# Tuning a nanobody against an antibiotic biosynthesis monooxygenase

The binder covered a helix, the loop after it and the start of a strand on an antibiotic biosynthesis monooxygenase from Alphaproteobacteria. This surface mixed hydrophobic side chains with polar groups and exposed backbone.

Target sequence: MFGLISKLAAKEGQRDVLITLIMQGADVMPGCISYVVAMDADNANEIWITEVWDSAESHAASLQLPSVAASIQQAMPLIDMTAESLQKKTTPVGGRGVG

Starting nanobody: QVQLVESGGSLVQPGGSLRLSCAASGRTSSIALIGWFRQAPGKEREFVAAIIWSGTATNYADSAKGRFTLSRDNTKNTVYLQMNSLKPDDTAVYYCAAIEGLDSAIGINNFEYWGQGTQVTVSS

This is the structural model for those sequences.
Amino acid sequence: MFGLISKLAAKEGQRDVLITLIMQGADVMPGCISYVVAMDADNANEIWITEVWDSAESHAASLQLPSVAASIQQAMPLIDMTAESLQKKTTPVGGRGVG
Amino acid sequence: QVQLVESGGSLVQPGGSLRLSCAASGRTSSIALIGWFRQAPGKEREFVAAIIWSGTATNYADSAKGRFTLSRDNTKNTVYLQMNSLKPDDTAVYYCAAIEGLDSAIGINNFEYWGQGTQVTVSS
Repeated sequence: MFGLISKLAAKEGQRDVLITLIMQGADVMPGCISYVVAMDADNANEIWITEVWDSAESHAASLQLPSVAASIQQAMPLIDMTAESLQKKTTPVGGRGVG
Repeated sequence: QVQLVESGGSLVQPGGSLRLSCAASGRTSSIALIGWFRQAPGKEREFVAAIIWSGTATNYADSAKGRFTLSRDNTKNTVYLQMNSLKPDDTAVYYCAAIEGLDSAIGINNFEYWGQGTQVTVSS
């Protein structure tokens, strides 16, 4: 299994719209086991995404899906490019909701 | 590796126009996004605009919106920043920068490759 834990920021006032676009792009993704989008509890602009994939290759292939590409095109203007992001690659070993 | 070289910086009068170029070389197929940043004397580097390498989506800072336009010529591996209605406050060194790979997280710390900068001066 291949995992990602990510943080990104929306421009002020745009977090709800950005989340909607992210979730639309994530509707059908072959090899995706889990895809959780969450609002940061303290920062009104920040979004966390926790992903689990059957392989790194399935994740890479998802970026070529027309639905994902369309979502990226619509989401790009809403991202705060000045904010610090986080992305951590993980090796999921199991847990409730991953199997 | 990706190398970036800016060009086109010059002295212009207020209200004038200028086009900056960012030429990419090396492993350009790995580029996901090109951004422009600027740094005025005594100030922090700030975001200006960004464009997806293999698409049309752009992101403009409020200070650039309506005045600056990004475009791309993939046959030359070059991104252009067309700057119109220039103001003295636009005086800065302009840097292009690149993100490799487009994952679920995008922020200033993901810009891994940076050019050396080109000076833009707006003064009468």

All structures and binding outcomes described here were computed rather than measured. Numbering runs sequentially along each chain, without an antibody numbering scheme.

Initially, the binder's CDR2 lay against target Q73 and M76, while its CDR3 reached from target I72 along the loop to Q87. Each design was compared with the reference, the best design up to that point, beginning with the starting nanobody.

## D103E/G107H

With D103E/G107H in CDR3, predicted binding was about the same. Both original residues had only grazed the target. Glutamate hydrogen-bonded to target Q87 and packed against H59 and L63, while histidine bonded to target S85. Binder I108 lost its backbone bond to target M81, which may have offset these gains.

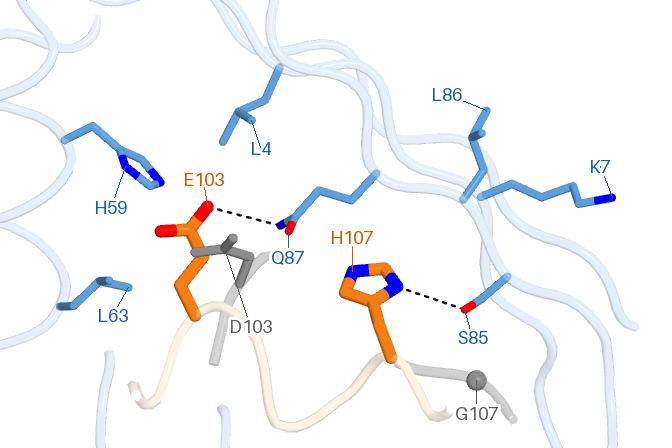
D103E/G107H near target H59, L63, S85 and Q87, with old side chains gray, new ones orange and target residues blue. Here and below, any dashes link polar atoms that lie close in one sampled model; some don't hold up in repeat predictions, and the text doesn't count them.

## T58I/I108F

T58I/I108F left the modelled interface no better or worse. In CDR2, isoleucine remained as peripheral to target M76 and P77 as threonine had been. In CDR3, phenylalanine rested on target T82, A83 and E84, keeping the backbone bond to M81 but losing the one to A83.

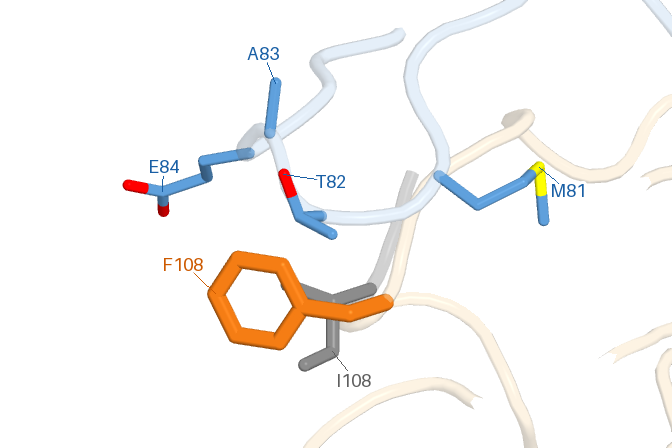
I108F beside target M81, T82, A83 and E84.

## N110V

The CDR3 replacement N110V made little difference to predicted binding. Valine could not reproduce the asparagine's hydrogen bond to target S85 and made scant contact, suggesting that this bond was dispensable.

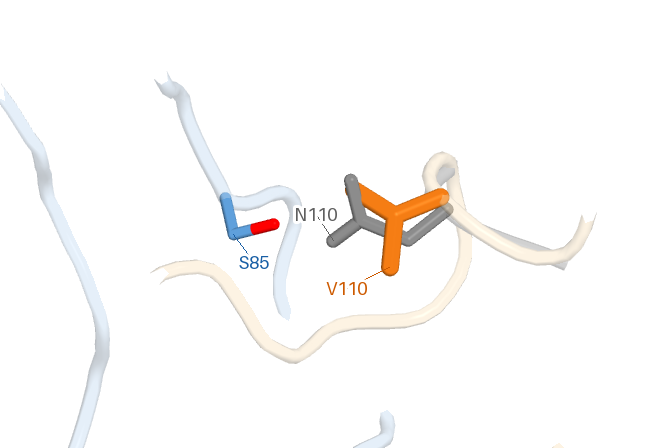
N110V beside target S85.

## L102E

L102E, also in CDR3, was predicted to bind about as well as the reference. Leucine had packed against target I72, whereas glutamate lay against L63. The new contact may have compensated for the old one.

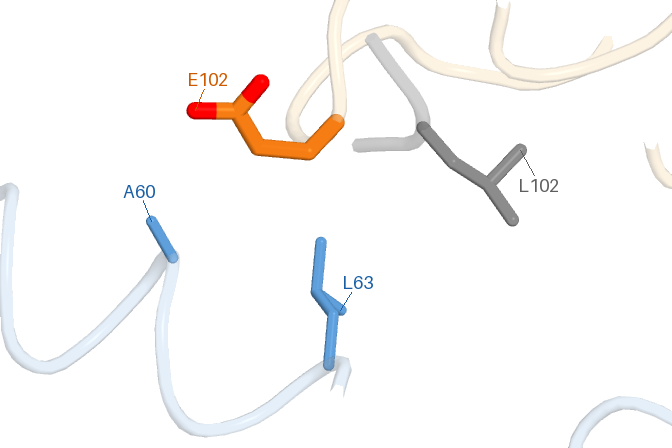
L102E near target A60 and L63, with the old binder laid onto the new pose.

## D103S/I106L

The modelled interface deteriorated with D103S/I106L. Serine gained a hydrogen bond to target Q87, and leucine touched target I79 and M81 as isoleucine had. Binder I108 lost contacts with the target loop, but the same losses had been tolerated with D103E/G107H. The cause was unclear, and neither replacement could be singled out.

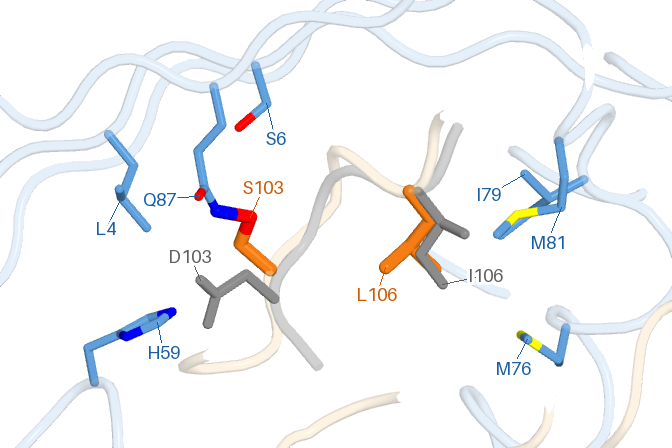
D103S/I106L near target I79, M81 and Q87.

## L33E/D103T

L33E/D103T was predicted to bind worse. In CDR1, glutamate largely gave up the leucine's packing on target M76, while threonine in CDR3 settled against target F2 and H59. The pose shifted, and binder N59 lost its hydrogen bond to target K11. A charge beside methionine was a plausible liability, although this pair could not establish that.

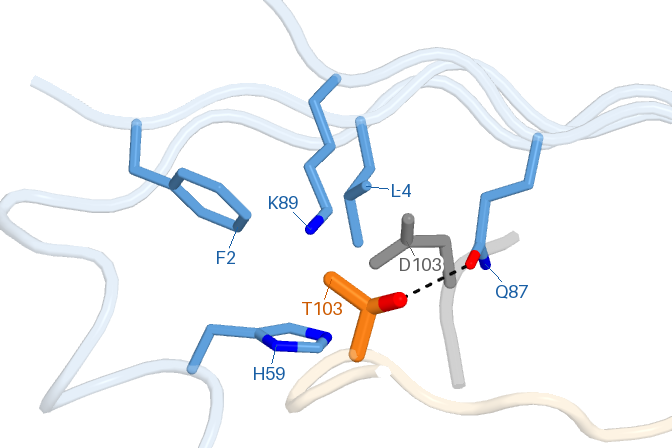
D103T near target F2, L4 and H59, with the old binder laid onto the new pose.

## S104W

With S104W in CDR3, the modelled interface improved. Serine had hydrogen-bonded to target Q87. Tryptophan instead reached a largely hydrophobic pocket lined by target L21, I22, I49, S71, I72 and A75. Burying its broad ring probably outweighed the lost bond, even though binder D103 now lay near the like charge of target E51. This design became the reference.

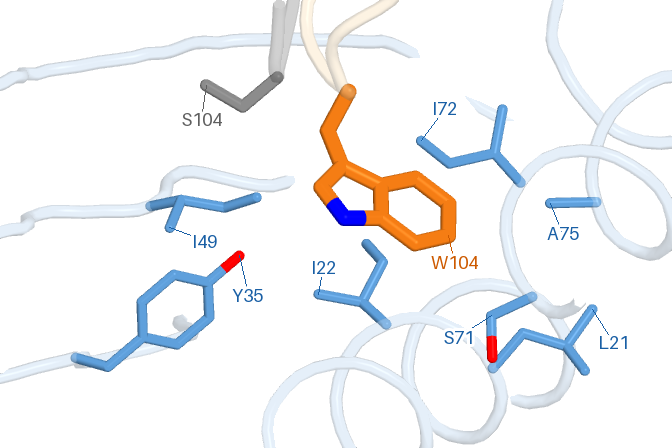
S104W among target L21, I22, I49, S71, I72 and A75.

## L33E

L33E alone was predicted to bind worse than the new reference. Leucine had packed against target M76 and M81, but glutamate reached only M76. A carboxylate is costly to strip of water, and these methionines offered no opposite charge in return, which could explain both designs containing it.

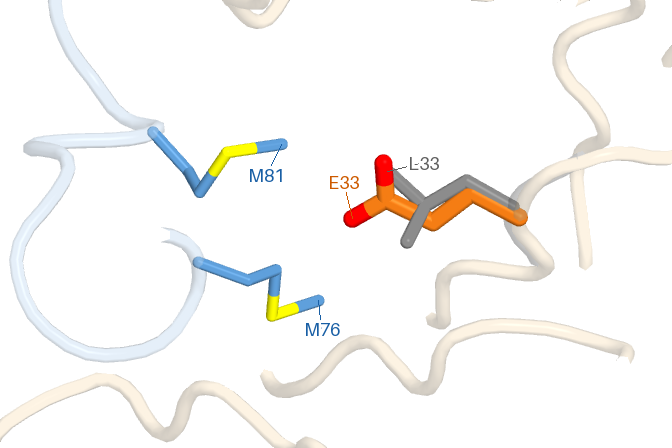
L33E beside target M76 and M81.

## N59V

Predicted binding worsened with N59V in CDR2. The asparagine had hydrogen-bonded to target K11 and to the backbone of M76 and I79. Valine preserved the packing on target M76, P77 and M81, but its side chain could make none of those bonds, the likely source of the loss.

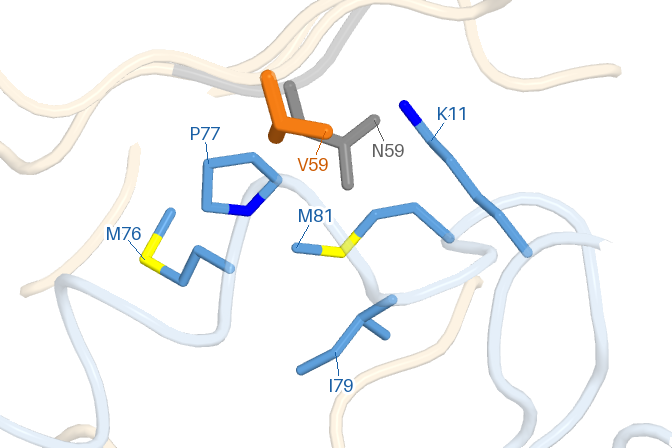
N59V among target K11, M76, P77, I79 and M81.

## N59L

N59L was predicted to bind far worse. Leucine forfeited the same hydrogen bonds and the contact with target M81, while binder A57 lost its packing on target Q73 and M76. Together, these two replacements suggested that hydrophobic packing could not substitute for the asparagine's polar network.

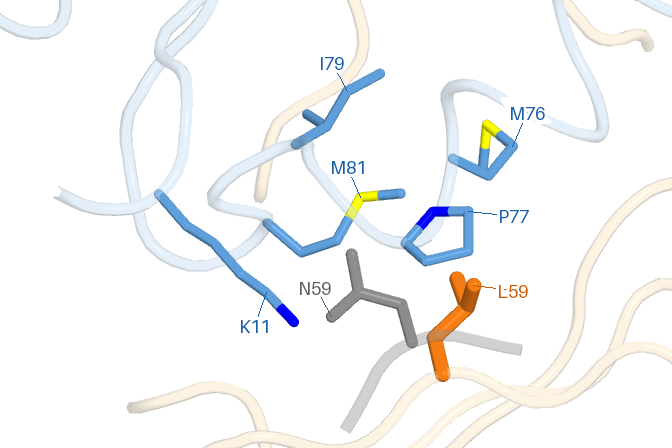
N59L among target K11, M76, P77, I79 and M81.

## L102W

The modelled interface held steady with L102W. Where leucine had touched only target I72, tryptophan also reached L63, M76 and I79. The contacts did not explain why this wider coverage brought no benefit.

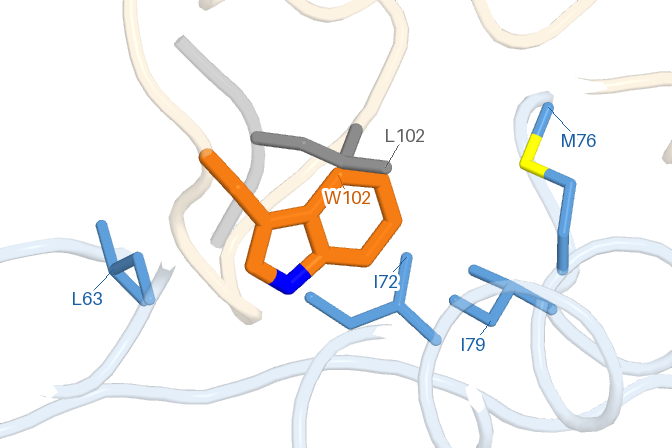
L102W among target L63, I72, M76 and I79.

## I108R

I108R improved the modelled interface. Arginine retained the isoleucine's backbone bonds to target M81 and A83 and its packing on T82 and E84. It added a salt bridge to target E84 and a hydrogen bond to the T82 backbone. A long, positively charged side chain seemed to suit this polar loop better than a hydrophobic one. It joined S104W in the reference.

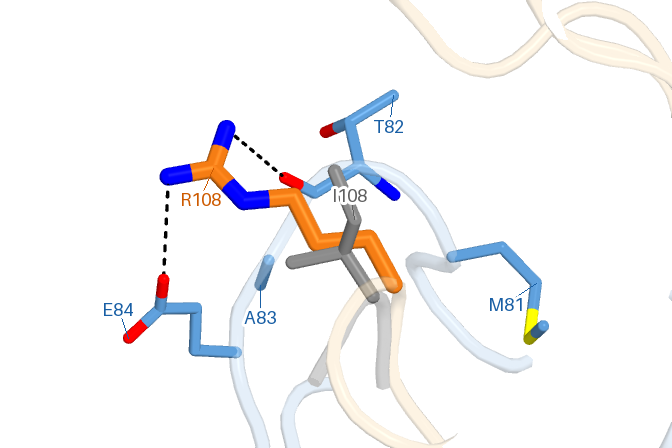
I108R beside target M81, T82, A83 and E84.

## L33V/W104F

For L33V/W104F, predicted binding was essentially unchanged. Valine maintained the contact with target M76. Phenylalanine still packed against target I22, S71, I72 and A75, though no longer L21 or I49. In this combination, smaller hydrophobic side chains appeared sufficient, but the reference kept leucine and tryptophan.

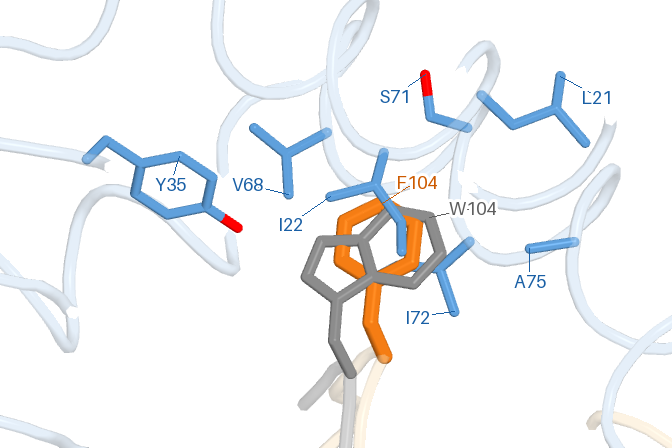
W104F near target I22, S71, I72 and A75.

## L102F

L102F was predicted to bind much like the reference. Phenylalanine packed against target I72, just as leucine had, so one hydrophobic contact apparently stood in for another. The replacement was not retained.

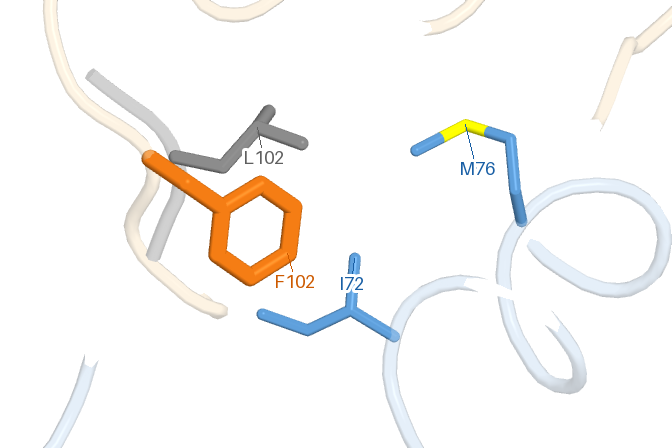
L102F beside target I72 and M76.

## I106A

The modelled interface deteriorated sharply with I106A in CDR3. Isoleucine had packed against target M81, whereas alanine only skimmed I79, M81 and S85. Binder R108 also lost its packing on target T82. Shortening the side chain probably removed hydrophobic support for this part of the interface.

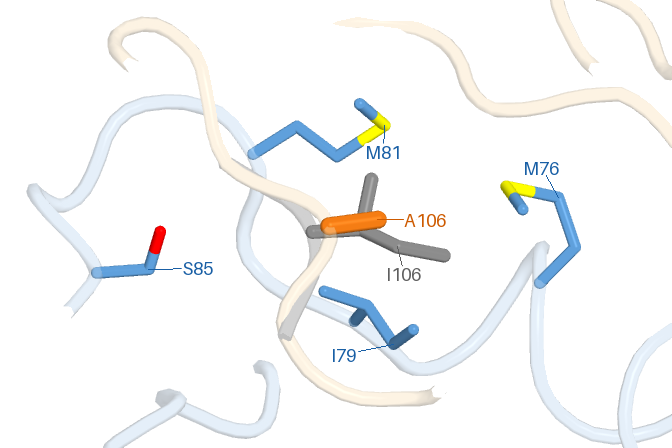
I106A near target I79, M81 and S85.

## L102Q

L102Q was predicted to bind worse. Glutamine still touched target I72, but binder W104 lost contact with target L21, and binder A105 lost its backbone bond to target S85. Both losses had occurred without penalty in other designs, and glutamate had been tolerated here in the starting nanobody. Neither contacts nor polarity alone explained the result.

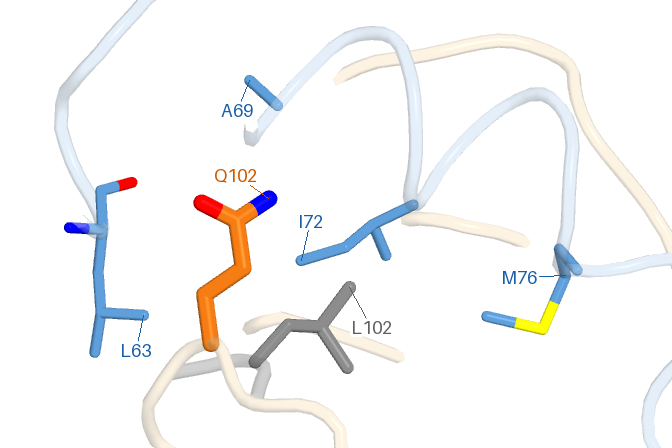
L102Q near target L63, I72 and M76.

## L102F/D103T

Predicted binding improved with L102F/D103T. Phenylalanine packed against target L63 as well as I72. Threonine kept the aspartate's hydrogen bond to target Q87, lost the one to H59, packed against L4 and Q87, and removed the negative charge near target E51. Binder W104 also gained a hydrogen bond to target Y35.

Because L102F alone had been neutral, the gain seemed to depend on D103T, by itself or with phenylalanine, perhaps through relief of charge repulsion. Threonine's earlier appearance, in a design that fared worse, had been alongside L33E. Both replacements entered the reference.

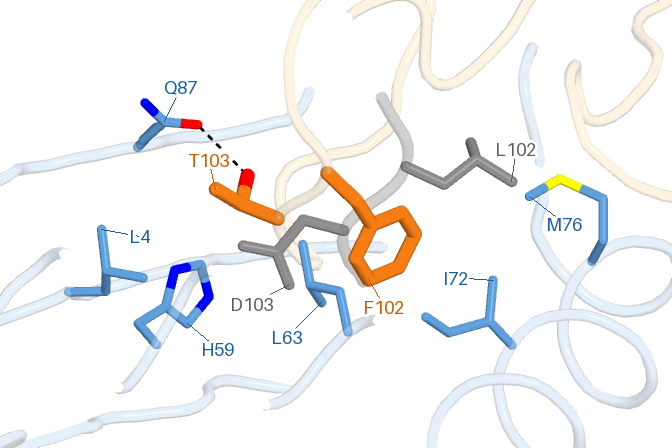
L102F/D103T near target L4, H59, L63, I72 and Q87.

## G107L

G107L was predicted to bind far worse. Glycine had made little contact, and leucine now packed against target S85. Meanwhile, binder T103 lost target L4, binder I106 lost target I79, and binder A105 lost its backbone bond to target S85. Leucine may have disturbed the fit of CDR3. Bulk alone was an incomplete explanation, since histidine, which could hydrogen-bond to S85, had been tolerated alongside D103E.

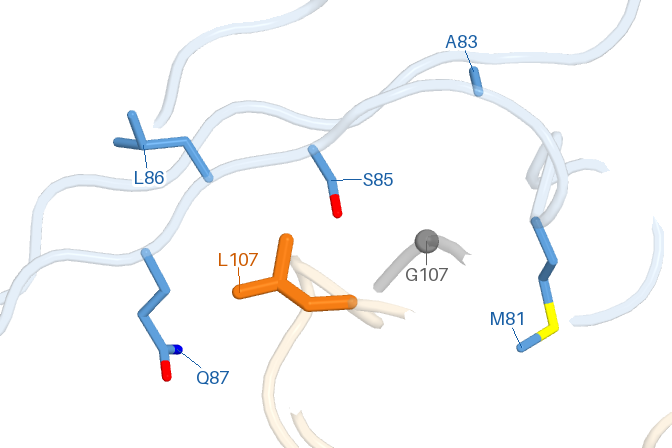
G107L near target M81, A83, S85 and Q87.

## What the predictions favor

The best design carried L102F/D103T/S104W/I108R, all in CDR3. It was predicted to bind far better than the starting nanobody, and its interface was modelled with confidence.

Final nanobody: QVQLVESGGSLVQPGGSLRLSCAASGRTSSIALIGWFRQAPGKEREFVAAIIWSGTATNYADSAKGRFTLSRDNTKNTVYLQMNSLKPDDTAVYYCAAIEGFTWAIGRNNFEYWGQGTQVTVSS

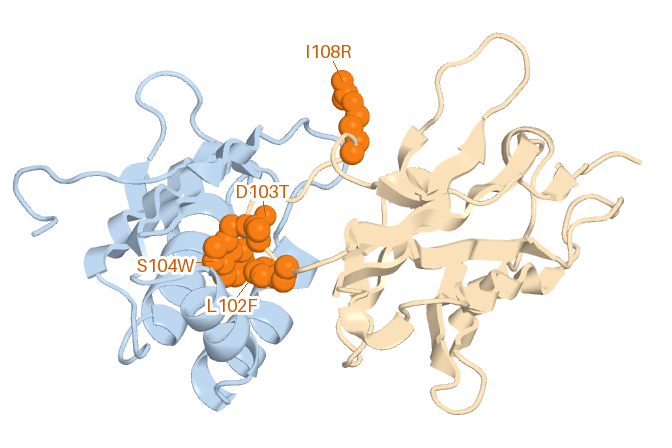
The final complex, with the target pale blue, the binder pale orange and side chains that differ from the start shown as orange spheres.

The predictions favored an aromatic side chain at binder position 104, filling the pocket around target I22, I72 and A75, and arginine at 108, pairing with target E84 while its backbone bonded to the loop. At 103 they favored neutral threonine near target E51 and Q87, at least with phenylalanine at 102. Position 102 otherwise accepted several side chains without gain.

They also favored keeping binder N59 for its hydrogen bonds to target K11 and the backbone of M76 and I79, isoleucine at 106 against target M81, a hydrophobic residue at 33 against target M76, and glycine at 107. The replacements to avoid were glutamate at 33, valine or leucine at 59, glutamine at 102, alanine at 106 and leucine at 107.